Reviewing a two-helix minibinder against a Prevotellaceae retroviral aspartyl protease

The target was a retroviral aspartyl protease from Prevotellaceae, possibly a single domain of the full protein. Enzymes of this family use aspartate residues to cut protein chains.

Target sequence: MENNAIVFTQILESSRRVVTPIRLINTISRREVLTDALWDTGAEVSAISSDTANHLQLPVSVPHNTVQGVGGKAHGRALLAIAMPGNCGQATIVEAFESDQLPQDVEFVIGMDIIAQGDLSLSVSNGCMKLRFAFGPGFIHFDI

The binder was a 64-residue minibinder that met the target through two helices.

Starting binder sequence: MTQREEDLEYAKMFEAATGANIAYQEKRKAAAGGGRVYNRIAHFLVLLRAHREYFRQPREELEQ

The structures and the outcomes below were all computed; nothing here was measured in a laboratory. Residue numbers run sequentially along each chain.

In the starting model, the binder's first helix ran along one side of the site. Asp7 formed a salt bridge with target Arg30, and Tyr10 hydrogen-bonded to the backbone of target Thr27. Met13, Phe14 and Ala17 lay against target Phe142, Ala20 against target Ile140, and Tyr24 against target Pro137 and Gly138. Near the helix end, Gln25 and Arg28 met target Gln117. On the second helix, Arg36 paired with target Glu44 and His43 hydrogen-bonded to target Arg77. Phe44, Leu47 and Leu48 covered target Leu79, with Phe44 and Leu47 also reaching target Glu95. Further along, His51 hydrogen-bonded to target Thr27, while Tyr54 and Phe55 rested on target Ile28. This was the first parent sequence; a mutation was carried forward only when its mutant was predicted to improve on the parent.

The interface with the target after His51Tyr, on the second helix, was predicted to be far less stable, and the parent sequence stayed as it was. His51 had hydrogen-bonded to target Thr27 and packed against target Leu79. Tyr51 kept both contacts and added target Ile28 and Ile93, so the contacts do not explain the loss. The larger side chain may have fitted poorly in the space available.

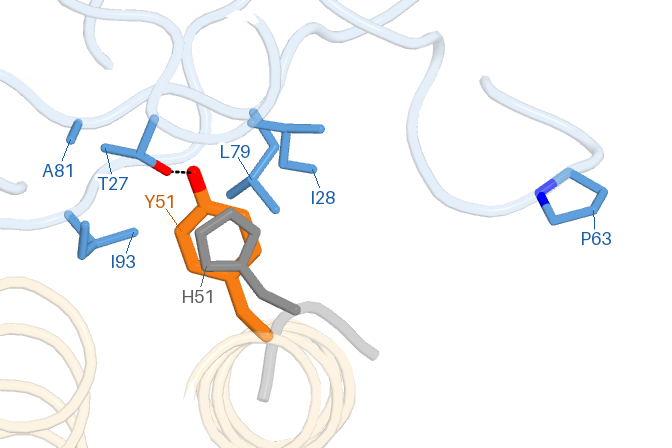
His51Tyr, with the old side chain in gray, the new one in orange and target residues, including Thr27, Ile28, Leu79 and Ile93, in blue. Here and below, any dashes link polar atoms that lie close in one sampled model; some don't hold up in repeat predictions, and the text doesn't count them.

With Tyr10Asp on the first helix and Leu47Tyr on the second, the binder was predicted to bind the target far worse, and neither mutation was kept. Tyr10 had contacted target Thr27 and Arg30, and Leu47 had covered target Leu79 and Glu95. The model could not place the double mutant reliably. Losing an aromatic ring at one site and adding polar bulk at the other may both have hurt, but the pair cannot be separated.

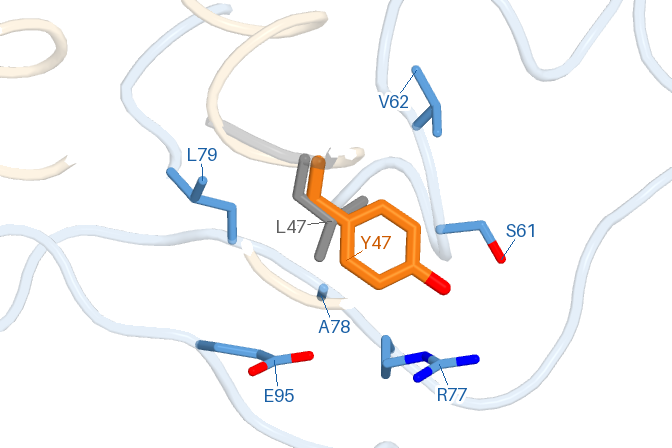
Leu47Tyr laid onto the earlier design's pose, near target Arg77, Leu79 and Glu95.

Scored next: Met13Arg, in the middle of the first helix. Predicted verdict: a large gain, and Arg13 entered the parent sequence. Met13 had rested on target Phe142. Arg13 instead hydrogen-bonded to the backbone of target Asp143 and lay against that residue, despite sitting close to the like charge of target Arg30. Elsewhere, Gln25 and His51 lost their hydrogen bonds to target Gln117 and Thr27. The new polar contact probably outweighed these costs.

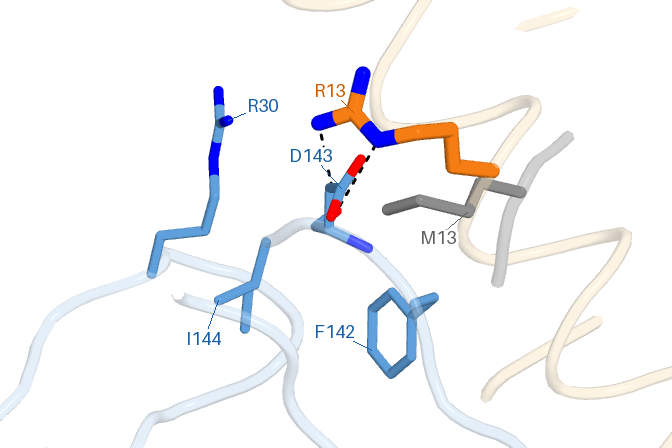
Met13Arg, near target Arg30, Phe142, Asp143 and Ile144.

The interface after Tyr24Met, towards the end of the first helix, was predicted to be about as stable as before, so the parent sequence kept Tyr24. The tyrosine had touched target Pro137 and Gly138; the methionine touched only Gly138. Both side chains are large enough to cover this surface, which may be why the aromatic ring was not missed.

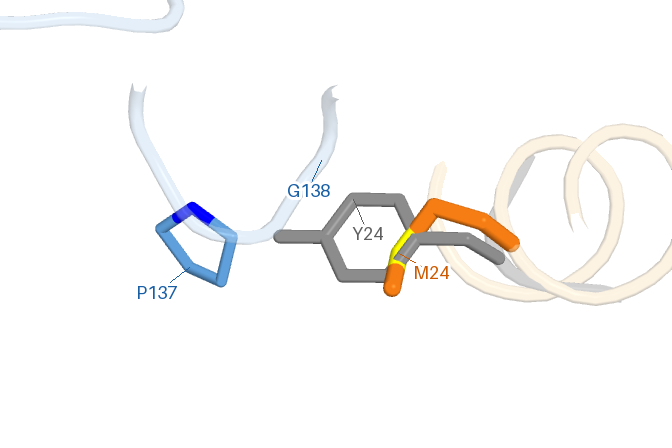
Tyr24Met, beside target Pro137 and Gly138.

Given Thr18Trp on the first helix, the binder was predicted to bind the target far worse, and the mutation was dropped. Thr18 had made only slight contact with target Ile93. With tryptophan there, the model no longer gave a dependable placement. The likeliest reason is size: a small residue close to the target was replaced by the bulkiest one.

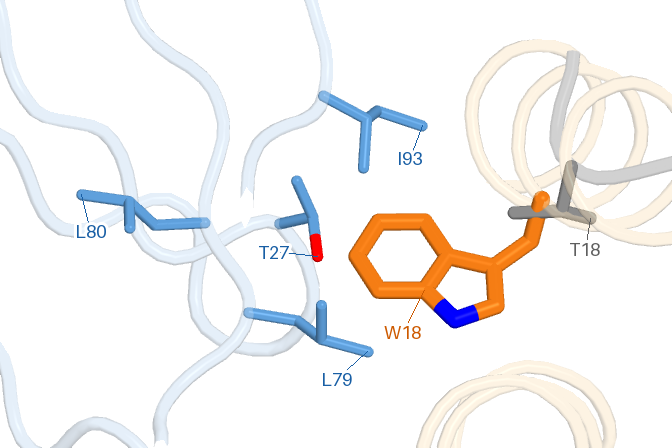
Thr18Trp, with target Thr27, Leu79, Leu80 and Ile93.

Scored together: Arg13Met, which restored the original residue, and Phe44Leu on the second helix. Predicted verdict: a large loss, so the parent sequence held. Met13 returned to target Phe142 and gave up the hydrogen bond at target Asp143. Phe44 had covered target Leu79, Ile93, Val94 and Glu95, whereas Leu44 only grazed Glu95. New hydrogen bonds from Asn21 to target Thr92 and the backbone of Ile93 did not rescue the mutant. Arginine had already been predicted far better than methionine at position 13, so that reversal probably contributed; the share due to Phe44Leu is unknown.

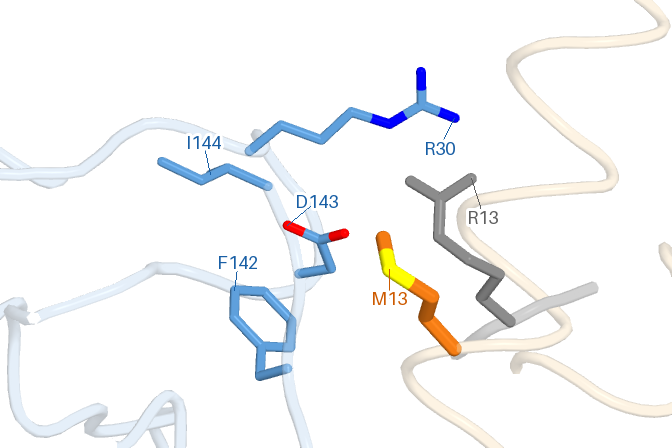
Arg13Met, near target Arg30, Phe142, Asp143 and Ile144.

The interface after Glu6Asp and Arg13Lys, both on the first helix, was predicted to be less stable, and the parent sequence was unchanged. Glu6 had barely met target Arg30, while Asp6 formed a salt bridge with it. Lys13, however, lost the hydrogen bond to the backbone of target Asp143 and made only slight contact there. Lysine keeps arginine's positive charge, so charge alone seems not to account for what Arg13 contributed, though the two mutations were not tested apart.

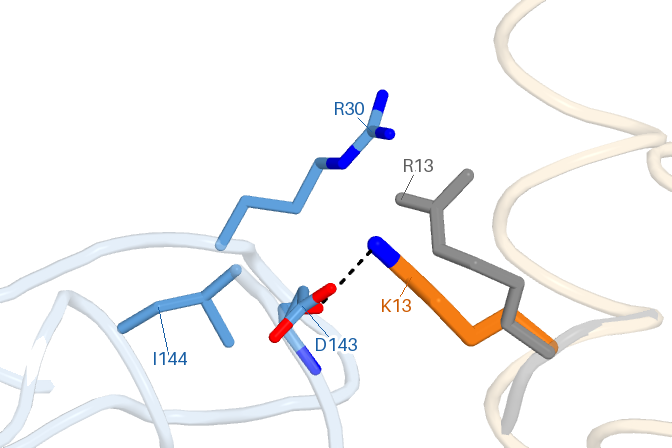
Arg13Lys, near target Arg30, Asp143 and Ile144.

Given Ala17Asn on the first helix, the binder was predicted to bind the target worse, and Ala17 was retained. The alanine had rested on target Phe142. Asn17 kept that contact, added target Ile140 and hydrogen-bonded to its backbone, while Arg13 lost its packing against target Asp143. More contacts did not mean a better prediction here. A larger, polar side chain may simply have suited the spot beside these hydrophobic residues less well than a small alanine.

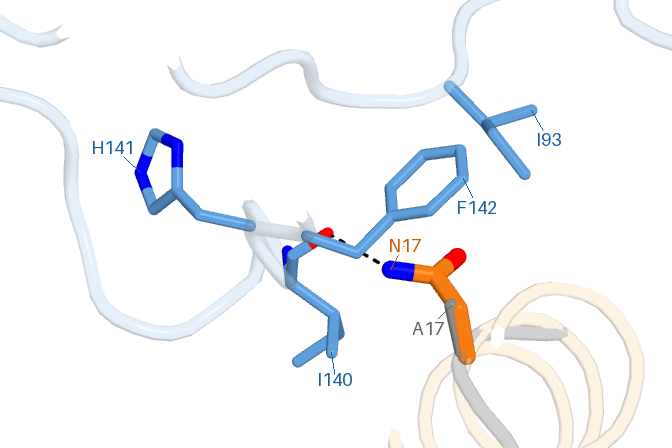
Ala17Asn, with target Ile93, Ile140, His141 and Phe142.

Scored next: Arg36Leu, near the start of the second helix. Predicted verdict: neutral, with the parent sequence unaltered. Arg36 had formed a salt bridge with target Glu44, and Leu36 made no lasting contact with the target. That charge pair therefore seems to have added little to the predicted binding.

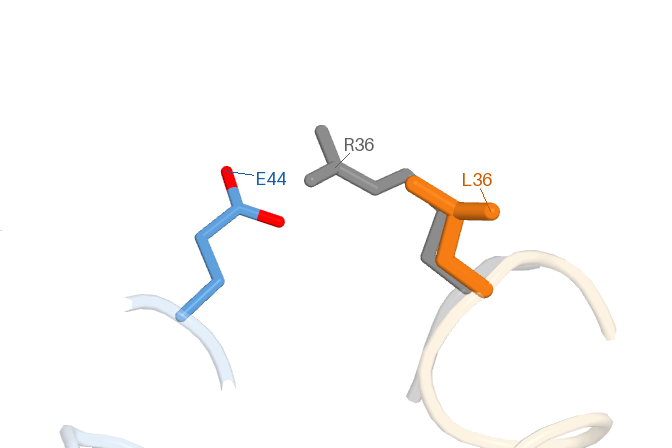
Arg36Leu, beside target Glu44.

The interface after Arg40Val, one helical turn further along, was predicted to be far less stable, and Arg40 stayed. The arginine had paired with target Glu44 and packed against target Val45. Val40 had only a slight contact with target Glu95. A short hydrophobic side chain replaced a long polar one, which probably left the target's charged surface poorly matched.

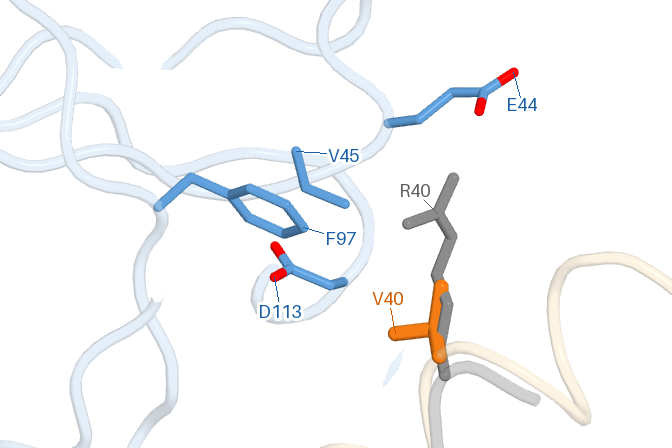
Arg40Val, with target Glu44, Val45, Phe97 and Asp113.

Given Phe44Tyr on the second helix, the binder was predicted to bind the target far worse, and the mutation was not kept. Phe44 had covered target Leu79, Ile93, Val94 and Glu95. With tyrosine, the model lost a reliable placement. Tyrosine keeps the aromatic ring but adds a hydroxyl group, so the likely problem was a polar group in a largely hydrophobic contact area.

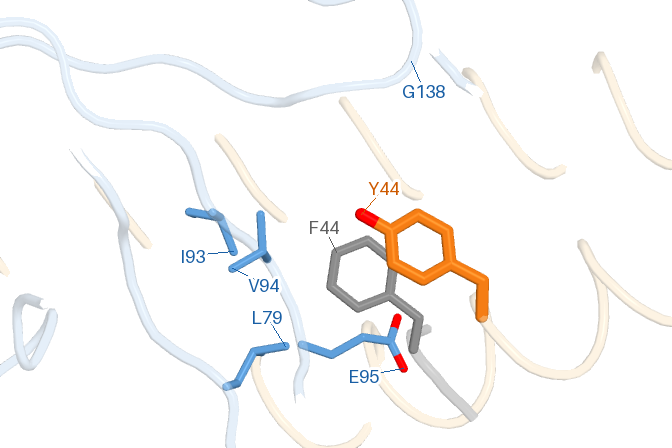
Phe44Tyr, with target Leu79, Ile93, Val94, Glu95 and Gly138.

Scored together: Tyr10His and Asn21Pro, both on the first helix. Predicted verdict: a large loss, and the parent sequence was kept. The whole pose shifted. Tyr10 had met target Thr27, Arg30 and Ile144, but His10 held no steady contact. Pro21 touched target Gly138, Phe139 and Ile140, and Gln25 gained hydrogen bonds to target Gln117 and the backbone of Gly138. Against that, Asp7 lost its salt bridge with target Arg30, and Arg13 its hydrogen bond to the backbone of Asp143. The lost contacts probably mattered more than the new ones, but neither mutation can be blamed alone.

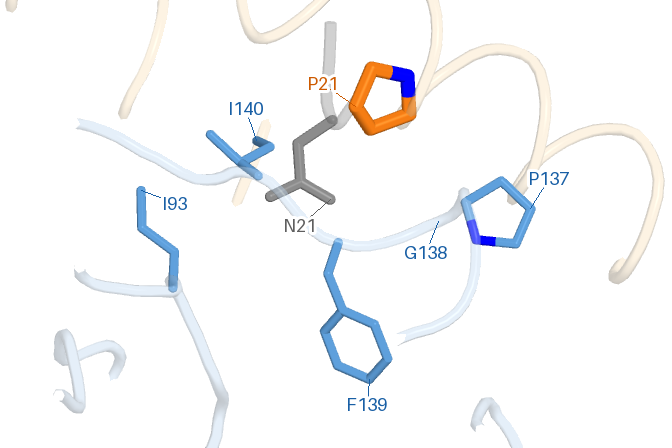
Asn21Pro, with target Ile93, Pro137, Gly138, Phe139 and Ile140.

The interface after Tyr10Arg and Phe44Met, one mutation on each helix, was predicted to be far less stable, and neither was carried forward. Tyr10 had contacted target Thr27, Arg30 and Ile144, and Phe44 had covered target Leu79, Ile93, Val94 and Glu95. The model placed neither replacement dependably. Both changes removed an aromatic ring, and Arg10 also brought positive charge towards target Arg30; which change did more harm is unclear.

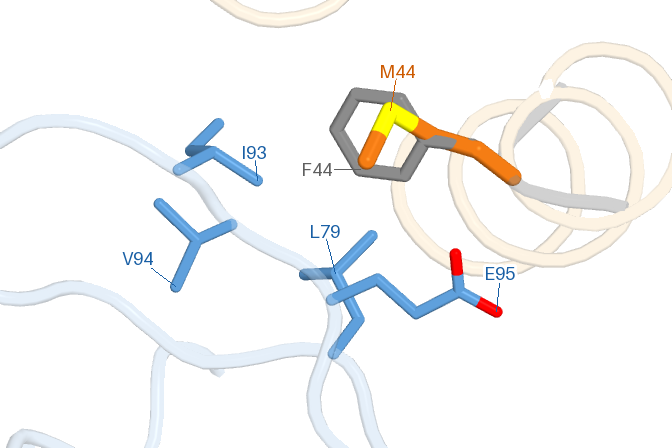
Phe44Met laid onto the earlier design's pose, with target Leu79, Ile93, Val94 and Glu95.

Given Phe14Val and Tyr24Met, both on the first helix, the binder was predicted to bind the target better, and both mutations joined the parent sequence. Phe14 had packed against target Thr27, Ile93 and Phe142; Val14 made only slight contact with Thr27 and Phe142. Met24 kept target Gly138 but not Pro137. Asn21 gained a hydrogen bond to the backbone of target Ile93, and His51 regained one to target Thr27, while the salt bridge between Asp7 and target Arg30 was lost. Tyr24Met had been neutral by itself, so Phe14Val is the likelier source of the gain, perhaps because a smaller side chain let neighbors settle better. It was not tested alone.

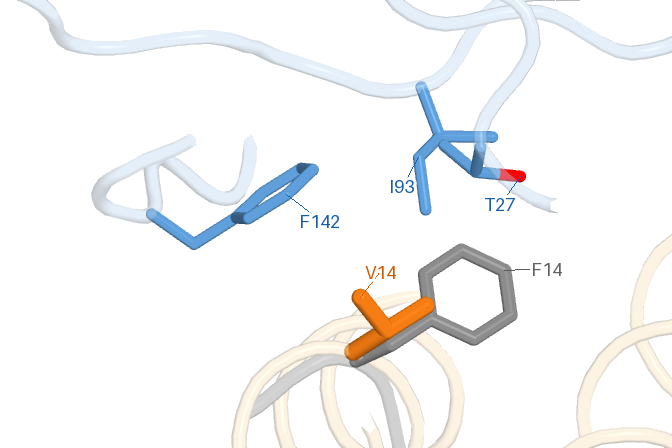
Phe14Val, with target Thr27, Ile93 and Phe142.

Scored next: Val14Ile, at the same position on the first helix. Predicted verdict: neutral, so Val14 remained in the parent sequence. Ile14 packed more firmly on target Phe142, and His51 gained contact with target Ile28. Valine and isoleucine are both hydrophobic and close in size, which fits the similar predictions.

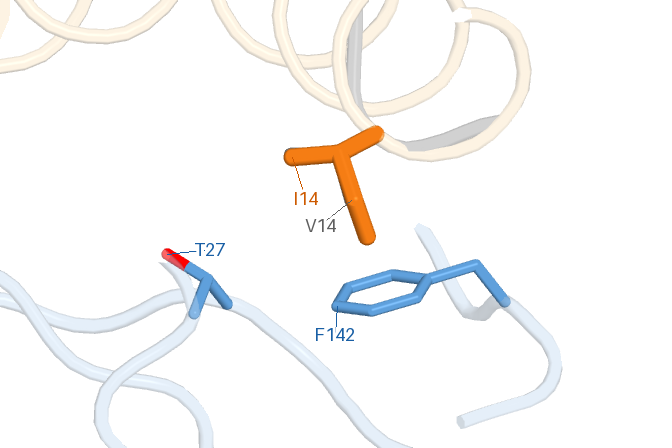
Val14Ile, near target Thr27 and Phe142.

The interface after Met24Phe, on the first helix, was predicted to be about as stable as before, and the parent sequence kept Met24. Phe24 recovered the contact with target Pro137 while holding on to Gly138, yet this brought no predicted benefit. The surface seems to accept any sizeable hydrophobic or aromatic side chain.

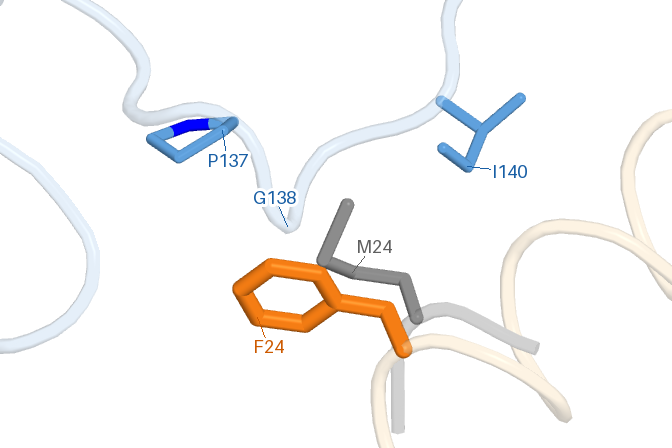
Met24Phe, with target Pro137, Gly138 and Ile140.

Given Arg40Gln on the second helix, the binder was predicted to bind the target no differently, and Arg40 stayed. The salt bridge with target Glu44 disappeared, leaving slight contacts with target Val45 and Glu95. Since valine had been predicted far worse here, a polar side chain may matter more at this position than a positive charge.

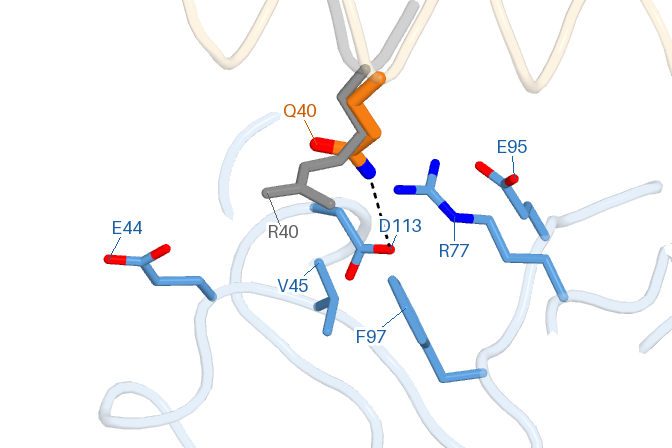
Arg40Gln, with target Glu44, Val45, Glu95 and Asp113.

Scored next: Pro58Arg, near the end of the second helix. Predicted verdict: a gain, and Arg58 entered the parent sequence. Neither the proline nor the arginine held a steady contact with the target, so the contacts offer no explanation.

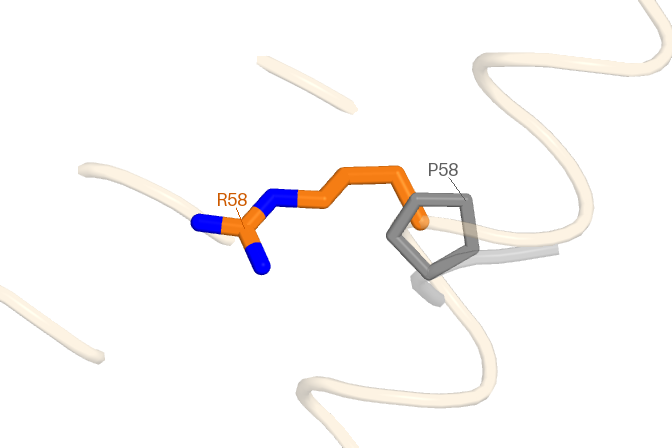
Pro58Arg, at a position with no target residue close enough to be drawn.

This last mutant was the best design overall. It combined Met13Arg, Phe14Val, Tyr24Met and Pro58Arg, was predicted to be far better than the starting binder, and had a confidently modelled interface.

Final binder sequence: MTQREEDLEYAKRVEAATGANIAMQEKRKAAAGGGRVYNRIAHFLVLLRAHREYFRQRREELEQ

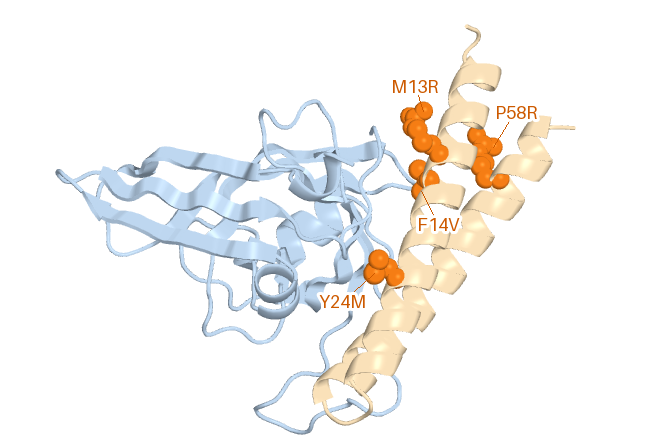
The whole final complex, with the target in pale blue, the binder in pale orange and the side chains changed from the start as orange spheres.

For this target, the predictions favor a hydrophobic center framed by a few well-placed polar contacts. On the second helix, position 44 carries much of that center, against target Leu79, Val94 and Glu95. It favors phenylalanine: tyrosine alone was predicted far worse, while leucine and methionine failed only in company with other mutations. Leu47 and Leu48 also cover target Leu79, and replacing Leu47 was tried only within a failed pair. His51 is best left alone, since tyrosine was predicted far worse despite keeping its contacts.

On the first helix, position 13 favors arginine, which reaches the backbone of target Asp143; methionine was predicted far worse, and lysine also looked worse, though alongside Glu6Asp. Tyr10 is worth keeping, with the caution that each replacement was tested beside another mutation. Position 14 accepts valine or isoleucine, and position 24 accepts tyrosine, methionine or phenylalanine. Positions 17 and 18 favor their small residues: asparagine at 17 and tryptophan at 18 were both predicted to hurt.

Near target Glu44, salt bridges look expendable. Arg36 could become leucine and Arg40 glutamine at no predicted cost, but valine at position 40 should be avoided. The predictions therefore advise against adding bulk where the helix sits close, putting polar groups into the hydrophobic center, or judging a mutation by how many contacts it gains. Arg58 is worth keeping too, although its predicted benefit remains unexplained.